The surface that this nanobody covers on its target, a protein adenylyltransferase or one domain of it, is part helix and part strand, with hydrophobic side chains lying among charged ones. Every structure and outcome here comes from a model's prediction, not from an experiment.

Target sequence: MNVNEIKAKIIPILLKHGVKRASIFGSYARGEQKDTSDVDILVEFGKGKSLLDLVRLKYELEEVLGKKVDLLTYNSIHPLLKDRILKEAVDIL

Starting nanobody: QLQLVESGGGLVQAGGSMRLSCAASRNIANLPVGWHRQAPGKQRELVAKIYFEYAYYADSVKGRFTISRDNTKNTVYLQMNSLKVEDTAVYYCAADDKDYRRQYWGQGTQVTVSS

Predicted complex (target, then binder):
Amino acid sequence: MNVNEIKAKIIPILLKHGVKRASIFGSYARGEQKDTSDVDILVEFGKGKSLLDLVRLKYELEEVLGKKVDLLTYNSIHPLLKDRILKEAVDIL
Amino acid sequence: QLQLVESGGGLVQAGGSMRLSCAASRNIANLPVGWHRQAPGKQRELVAKIYFEYAYYADSVKGRFTISRDNTKNTVYLQMNSLKVEDTAVYYCAADDKDYRRQYWGQGTQVTVSS
């Protein structure tokens, strides 16, 4: 499964959950993924969203992809990795 | 600043059809645009949302409503078929502008479905 296939499966779910911005990063963004690779996704929610909303989104994404999802917000990126992650990120929403 | 104007609402018999239009004051081709509705005494709910070729529909309207857009007219449509009394609500168009981290809303159009 490549980035375009992931994008097609998840965008309707991102729209449902009120995601304002989203990107794919990590091995899928670099084209280096293996069958066991997690799907690394950055999201920005709209106002009024909580940690519970993030958890609900994560589970729904995992269900549709059949893969583990590492779901981060832009504010939760480790500072030492931020420039690298943002440079490789592929915008999807 | 982005302005959105809804039109096309009115009174319709159950089982009928109606098309809502959301005209935008500038290009919205690259923005997520959605239709929300609010019935009296209820919370506003997302009905449908479009981003390029991708669309989301609420379970209550799936198969009956279709969201579409005409980018040459900066307009998003909601085609509503097989209308039910419970579809009665004020319908609002909303656009998400990620460049300004804002959501823009129209003033709403009333849809009333009579039995």
């Amino acid at each position: 499964m490549n980035v375009n296939e992931i994008k097609a499966k998840i965008i309707p779910i991102l729209l449902k959950h009120g995601v304002k911005r989203a990107s794919i990063f990590g091995s899928y963004a670099r084209g280096e993924q293996k069958d066991t690779s997690d799907v690394d996704i950055l999201v920005e929610f709209g106002k009024g969203k909580s940690l519970l909303d993030l958890v609900r989104l994560k589970y729904e994404l995992e269900e549709v992809l059949g893969k583990k999802v590492d779901l981060l917000t832009y504010n939760s990126i480790h500072p030492l990795l931020k420039d690298r992650i943002l440079k490789e990120a592929v915008d999807i929403l | 600043q982005l302005q959105l104007v809804e039109s096309g609402g009115g009174l319709v018999q159950a089982g009928g059809s109606m098309r809502l239009s959301c005209a935008a004051s500038r290009n919205i081709a690259n923005l997520p645009v959605g239709w929300h509705r609010q019935a009296p005494g209820k919370q506003r709910e997302l009905v449908a949302k479009i981003y390029f070729e991708y669309a989301y529909y609420a379970d209550s309207v799936k198969g009956r409503f279709t969201i579409s857009r005409d980018n040459t007219k900066n307009t998003v449509y909601l085609q509503m078929n097989s209308l039910k009394v419970e579809d009665t609500a004020v319908y609002y168009c909303a656009a998400d502008d990620k460049d300004y981290r804002r959501q823009y809303w129209g003033q709403g159009t009333q849809v009333t479905v009579s039995s």

Residues are numbered sequentially along each chain, not by an antibody scheme. At the start, the binder's CDR2 loop sets Lys49, Tyr51, Tyr54 and Tyr56 against the target's Ala8, Ile11, Leu15, Lys16 and Leu93, while Arg101 in CDR3 reaches target Glu44. Each design makes one replacement in the running best, initially the starting nanobody, and is compared with it.

What does Asp99Glu do in CDR3, where the binder's aspartate only grazes target Arg21? The design is predicted to bind far more weakly and is set aside. It cannot be placed reliably on the target. Since the charge is unchanged, the longer side chain may disturb the shape of the loop.

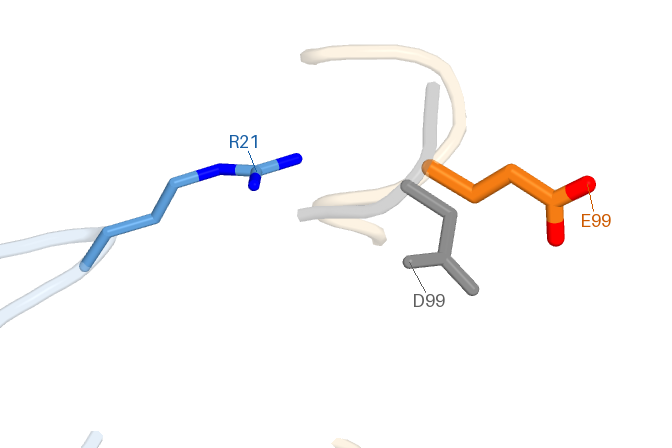
Asp99Glu is overlaid on the earlier pose near target Arg21, with the old side chain gray, the new one orange and the target blue. These views use one predicted model apiece and draw its polar contacts as dashes; only those that persist from model to model count as bonds in the text.

Binder Arg101 forms a salt bridge with target Glu44 but also lies near the like charge of target Arg21, so how does Arg101Thr fare? It is predicted to destabilize the complex greatly, and arginine stays. No dependable pose emerges. Threonine is short and neutral, so losing the salt bridge probably costs more than easing the repulsion saves.

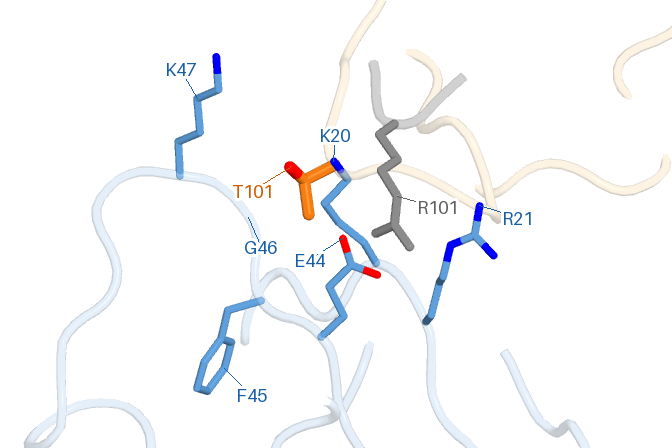
Arg101Thr is overlaid on the earlier pose beside target Lys20, Arg21 and Glu44.

What follows from Gln103Glu, at a CDR3 position with no lasting target contact? Tighter binding is predicted, and this design becomes the running best. The glutamate forms a salt bridge with target Lys20. Glutamine and glutamate are nearly the same size, which points to the new negative charge as the reason.

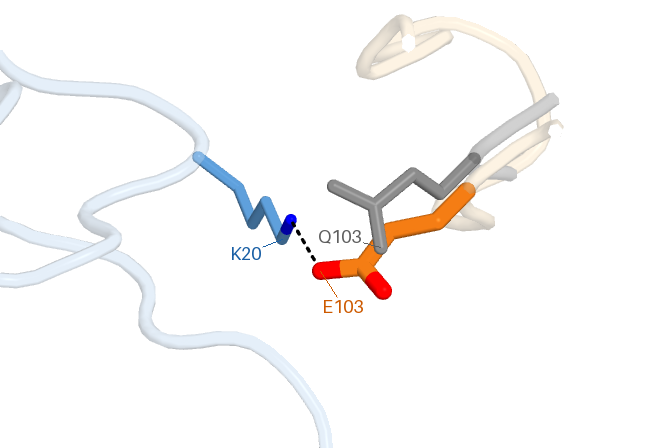
Gln103Glu is shown with target Lys20.

With the binder's Tyr56 resting against target Lys16, what is the effect of Tyr56Thr? Predicted binding is much weaker, so the replacement is dropped. The model finds no convincing placement for this design. A small, branched threonine probably cannot match the broad surface that a ring offers to the lysine's hydrocarbon stem.

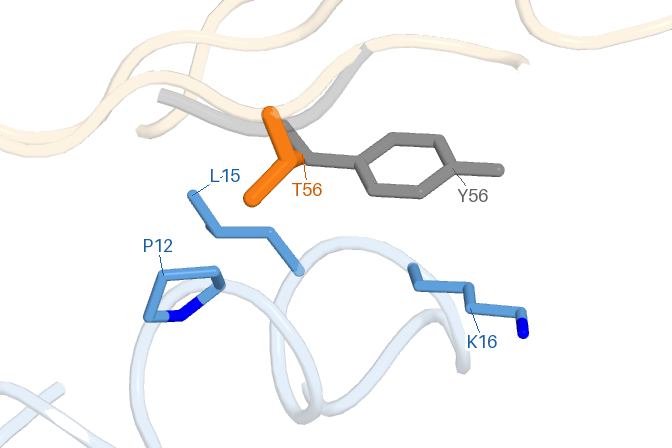
Tyr56Thr is overlaid on the earlier pose by target Pro12, Leu15 and Lys16.

Phe52 in CDR2 makes no consistent contact with the target, so what comes of Phe52Glu? The replacement is predicted to stabilize the complex and joins Glu103 in the running best. Glu52 makes a salt bridge with target Lys7, apparently putting an unengaged position to use beside a positive charge on the helix.

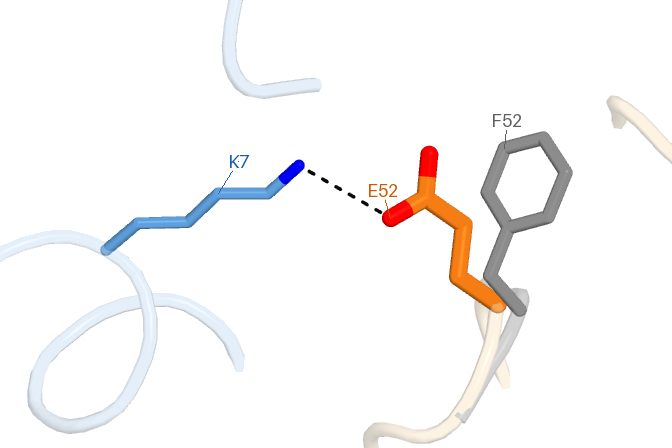
Phe52Glu is shown with target Lys7.

How does the complex respond to Tyr100Val, where the CDR3 tyrosine has no regular partner on the target? Predicted binding is about the same, and the running best keeps its tyrosine. Valine finds no partner either. Binder Lys98 gains a hydrogen bond to the backbone of target Leu93, but with no evident net benefit.

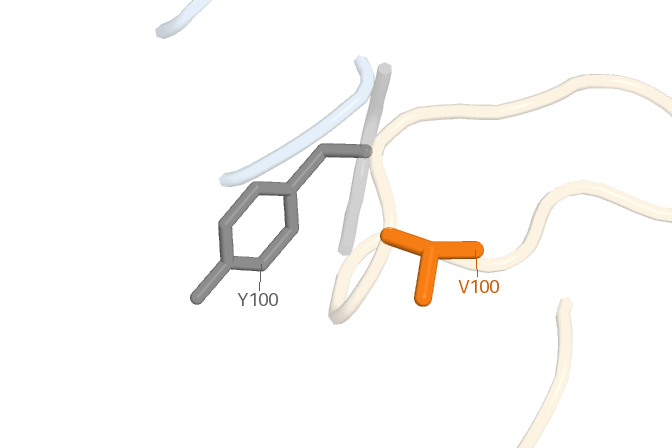
Tyr100Val is shown with the old binder overlaid on the new pose and no target residue close enough to draw.

What about Leu31Asp in CDR1, whose leucine makes no sustained contact with the target? This design is predicted to bind more tightly, and Asp31 is carried forward with Glu52 and Glu103. The aspartate also lacks a steady partner, so contacts do not explain the gain. Longer-range attraction to the site's lysines is one possibility.

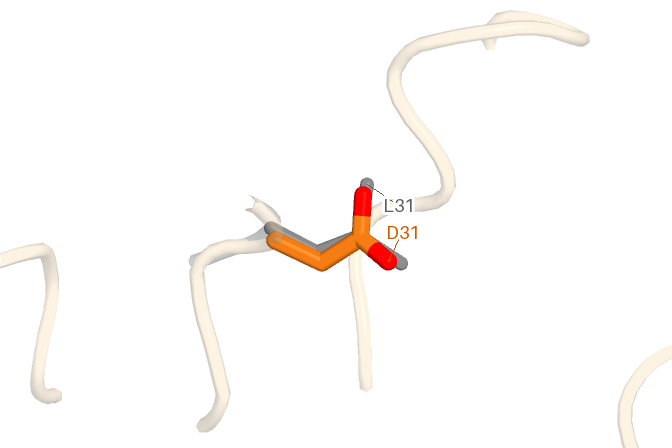
Leu31Asp is shown with no target residue close enough to draw.

Asp96 in CDR3 lies against target Lys20 and forms a salt bridge with it, so where does Asp96Ser lead? A large destabilization is predicted, and the aspartate remains. Serine only brushes Lys20. Its small, neutral side chain presumably supplies neither the attraction nor the packing of the aspartate.

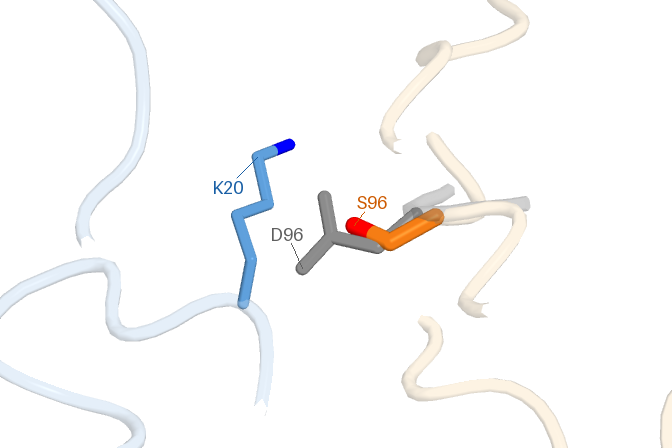
Asp96Ser is shown with target Lys20.

In the running best, binder Tyr56 leans on target Pro12 as well as Lys16, so what does Tyr56Lys bring? The design is predicted to bind far more weakly and is not kept. Its position on the target is uncertain. Lysine might repel Lys16, but neutral threonine also fares badly here, making loss of the ring the likelier common cause.

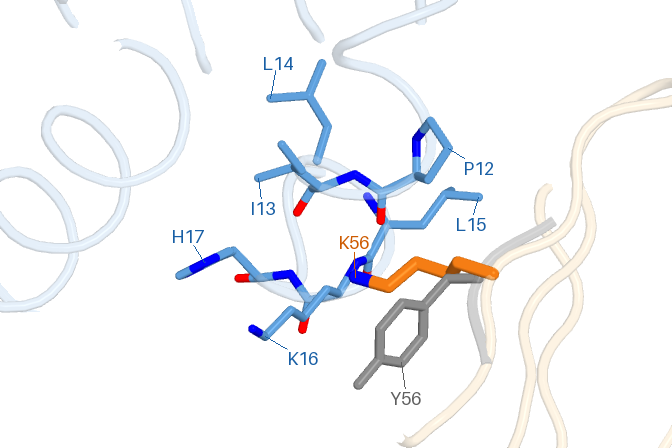
Tyr56Lys is overlaid on the earlier pose along target residues Pro12 through His17.

What happens with Lys98Phe, given that this CDR3 lysine lightly touches target Lys20 and Leu93? Weaker binding is predicted, and lysine is retained. Phenylalanine makes no steady contact with the target. Such faint contacts hardly explain the loss, though a bulky ring could alter how the loop sits.

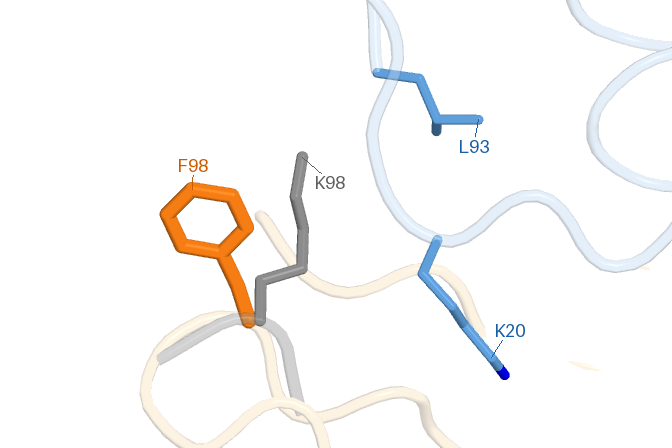
Lys98Phe is shown with target Lys20 and Leu93.

How does Asp96Gln fare, putting a longer amide in place of the binder aspartate paired with target Lys20? It is predicted to destabilize the complex severely, leaving the running best unchanged. Glutamine just skims target Val19 and Lys20. Binder Glu103 also loses its salt bridge to Lys20, and binder Lys49 no longer lies near that like charge. Asp96 may therefore help hold Lys20 where Glu103 can reach it.

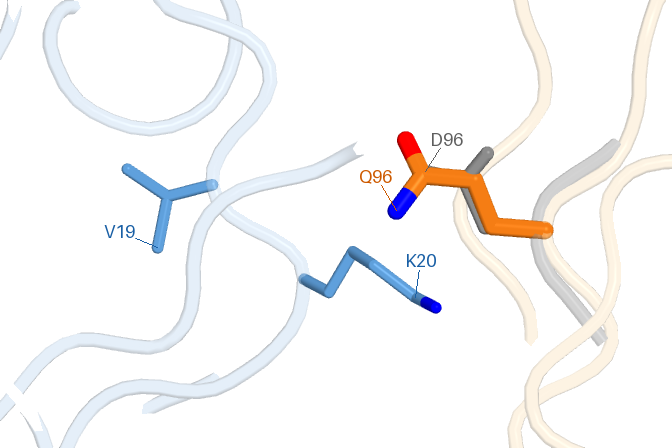
Asp96Gln is shown with target Val19 and Lys20.

The binder's Tyr54 covers target Lys7, Ala8 and Ile11, so what results from Tyr54Gly? Binding is predicted to be much weaker, and tyrosine stays. No trustworthy pose is found. Glycine removes the side chain and loosens the backbone, either of which could spoil the fit of CDR2 against the helix.

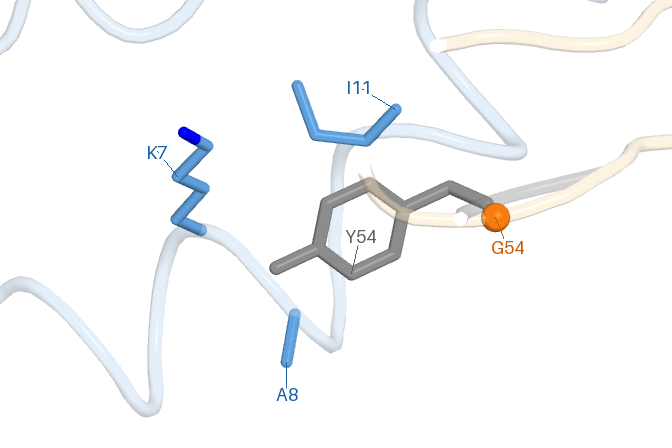
Tyr54Gly is overlaid on the earlier pose by target Lys7, Ala8 and Ile11.

What is the effect of Glu103Gln, which restores the binder's starting residue where glutamate pairs with target Lys20? The design is predicted to bind more weakly, so glutamate is kept. Glutamine has no lasting target contact, and although binder Pro32 now settles against target Leu15, this apparently does not make up for the salt bridge.

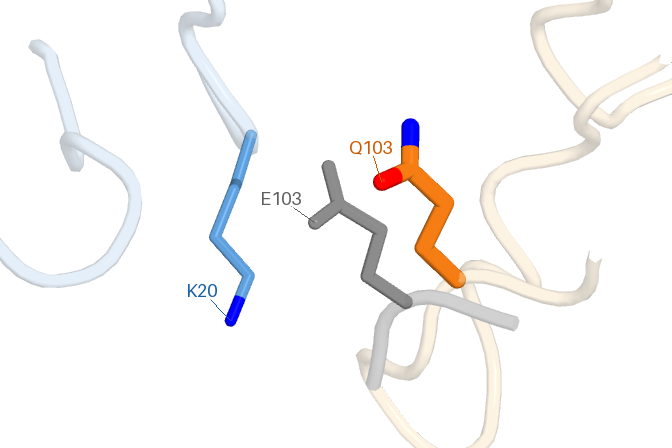
Glu103Gln is shown with target Lys20.

And what of Glu103Asp, which shortens that same partner of target Lys20? Predicted stability is essentially unchanged, and Glu103 stays in the running best. Aspartate also forms the salt bridge. Taken with the glutamine result, this suggests that charge matters more than length here, perhaps because the flexible lysine can adjust.

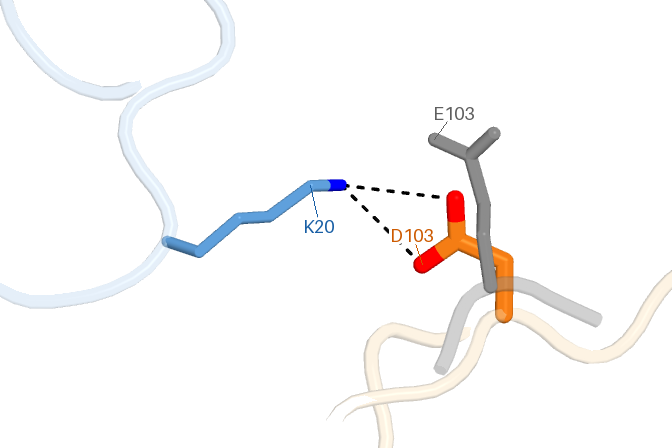
Glu103Asp is shown with target Lys20.

What does Asp96Asn do, exchanging the binder's acid at target Lys20 for an amide of similar size? Far weaker binding is predicted, and the design is discarded. It has no reliable pose to inspect. Serine, glutamine and asparagine differ in shape but are all neutral, so the negative charge is probably what position 96 needs.

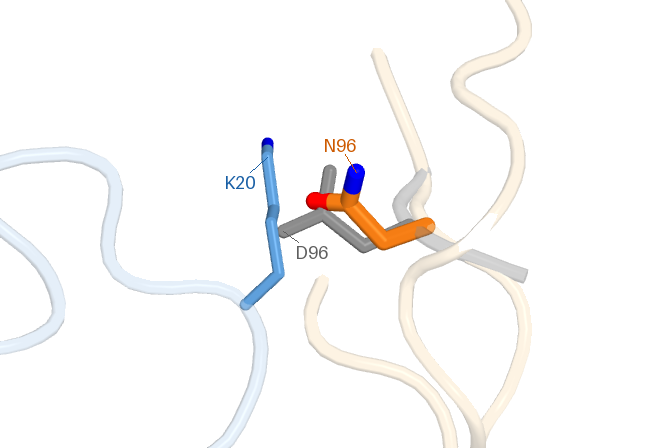
Asp96Asn is overlaid on the earlier pose near target Lys20.

With binder Tyr51 nestled against target Leu15 and Leu93, how does Tyr51Lys turn out? It is predicted to destabilize the complex and is not adopted. Lysine still meets both leucines and also reaches target Ile11, while binder Tyr54 loses touch with target Lys7. A flexible, charged side chain probably suits this hydrophobic patch less well than a ring, even when it stays in contact.

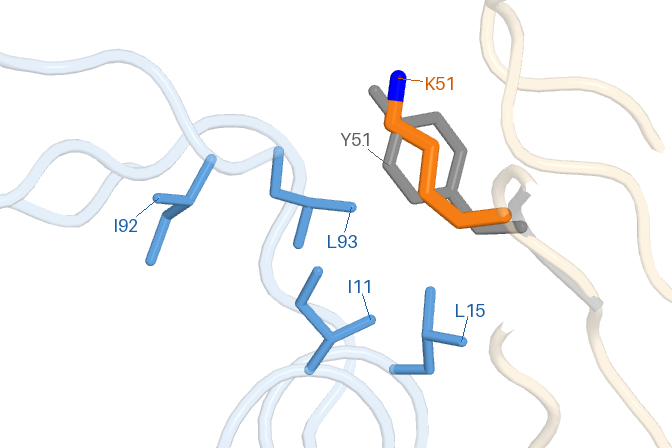
Tyr51Lys is shown with target Ile11, Leu15, Ile92 and Leu93.

The best design overall carries Leu31Asp, Phe52Glu and Gln103Glu. It is predicted to bind far more tightly than the start, with moderate confidence in its modelled interface.

Its sequence: QLQLVESGGGLVQAGGSMRLSCAASRNIANDPVGWHRQAPGKQRELVAKIYEEYAYYADSVKGRFTISRDNTKNTVYLQMNSLKVEDTAVYYCAADDKDYRREYWGQGTQVTVSS

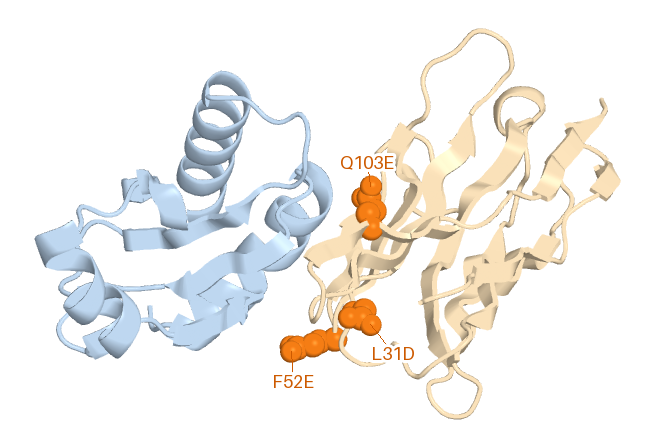
The whole final complex is shown with the target pale blue, the binder pale orange and the side chains that differ from the start as orange spheres.

On this target, the predictions favor a binder that combines aromatic packing with well-placed charges. In CDR2, they favor tyrosines at 51, 54 and 56, spread over the target's helix from Lys7 to Lys16 and its nearby Leu93, along with a glutamate at 52 facing Lys7. In CDR3, they favor aspartate at 96 and either acid at 103 for target Lys20, and arginine at 101 for target Glu44. The binder's Asp31, Lys98 and Asp99 are also preferred over the alternatives tried, for reasons the contacts leave unclear.

The predictions argue against trading the contacting tyrosines for small or positive side chains, neutralizing the acids around target Lys20, or lengthening Asp99. Nor do they favor simply making the binder more negative, since the replacements of Lys98 and Arg101 both weaken predicted binding. The better guide is to match a charge to the target residue it faces.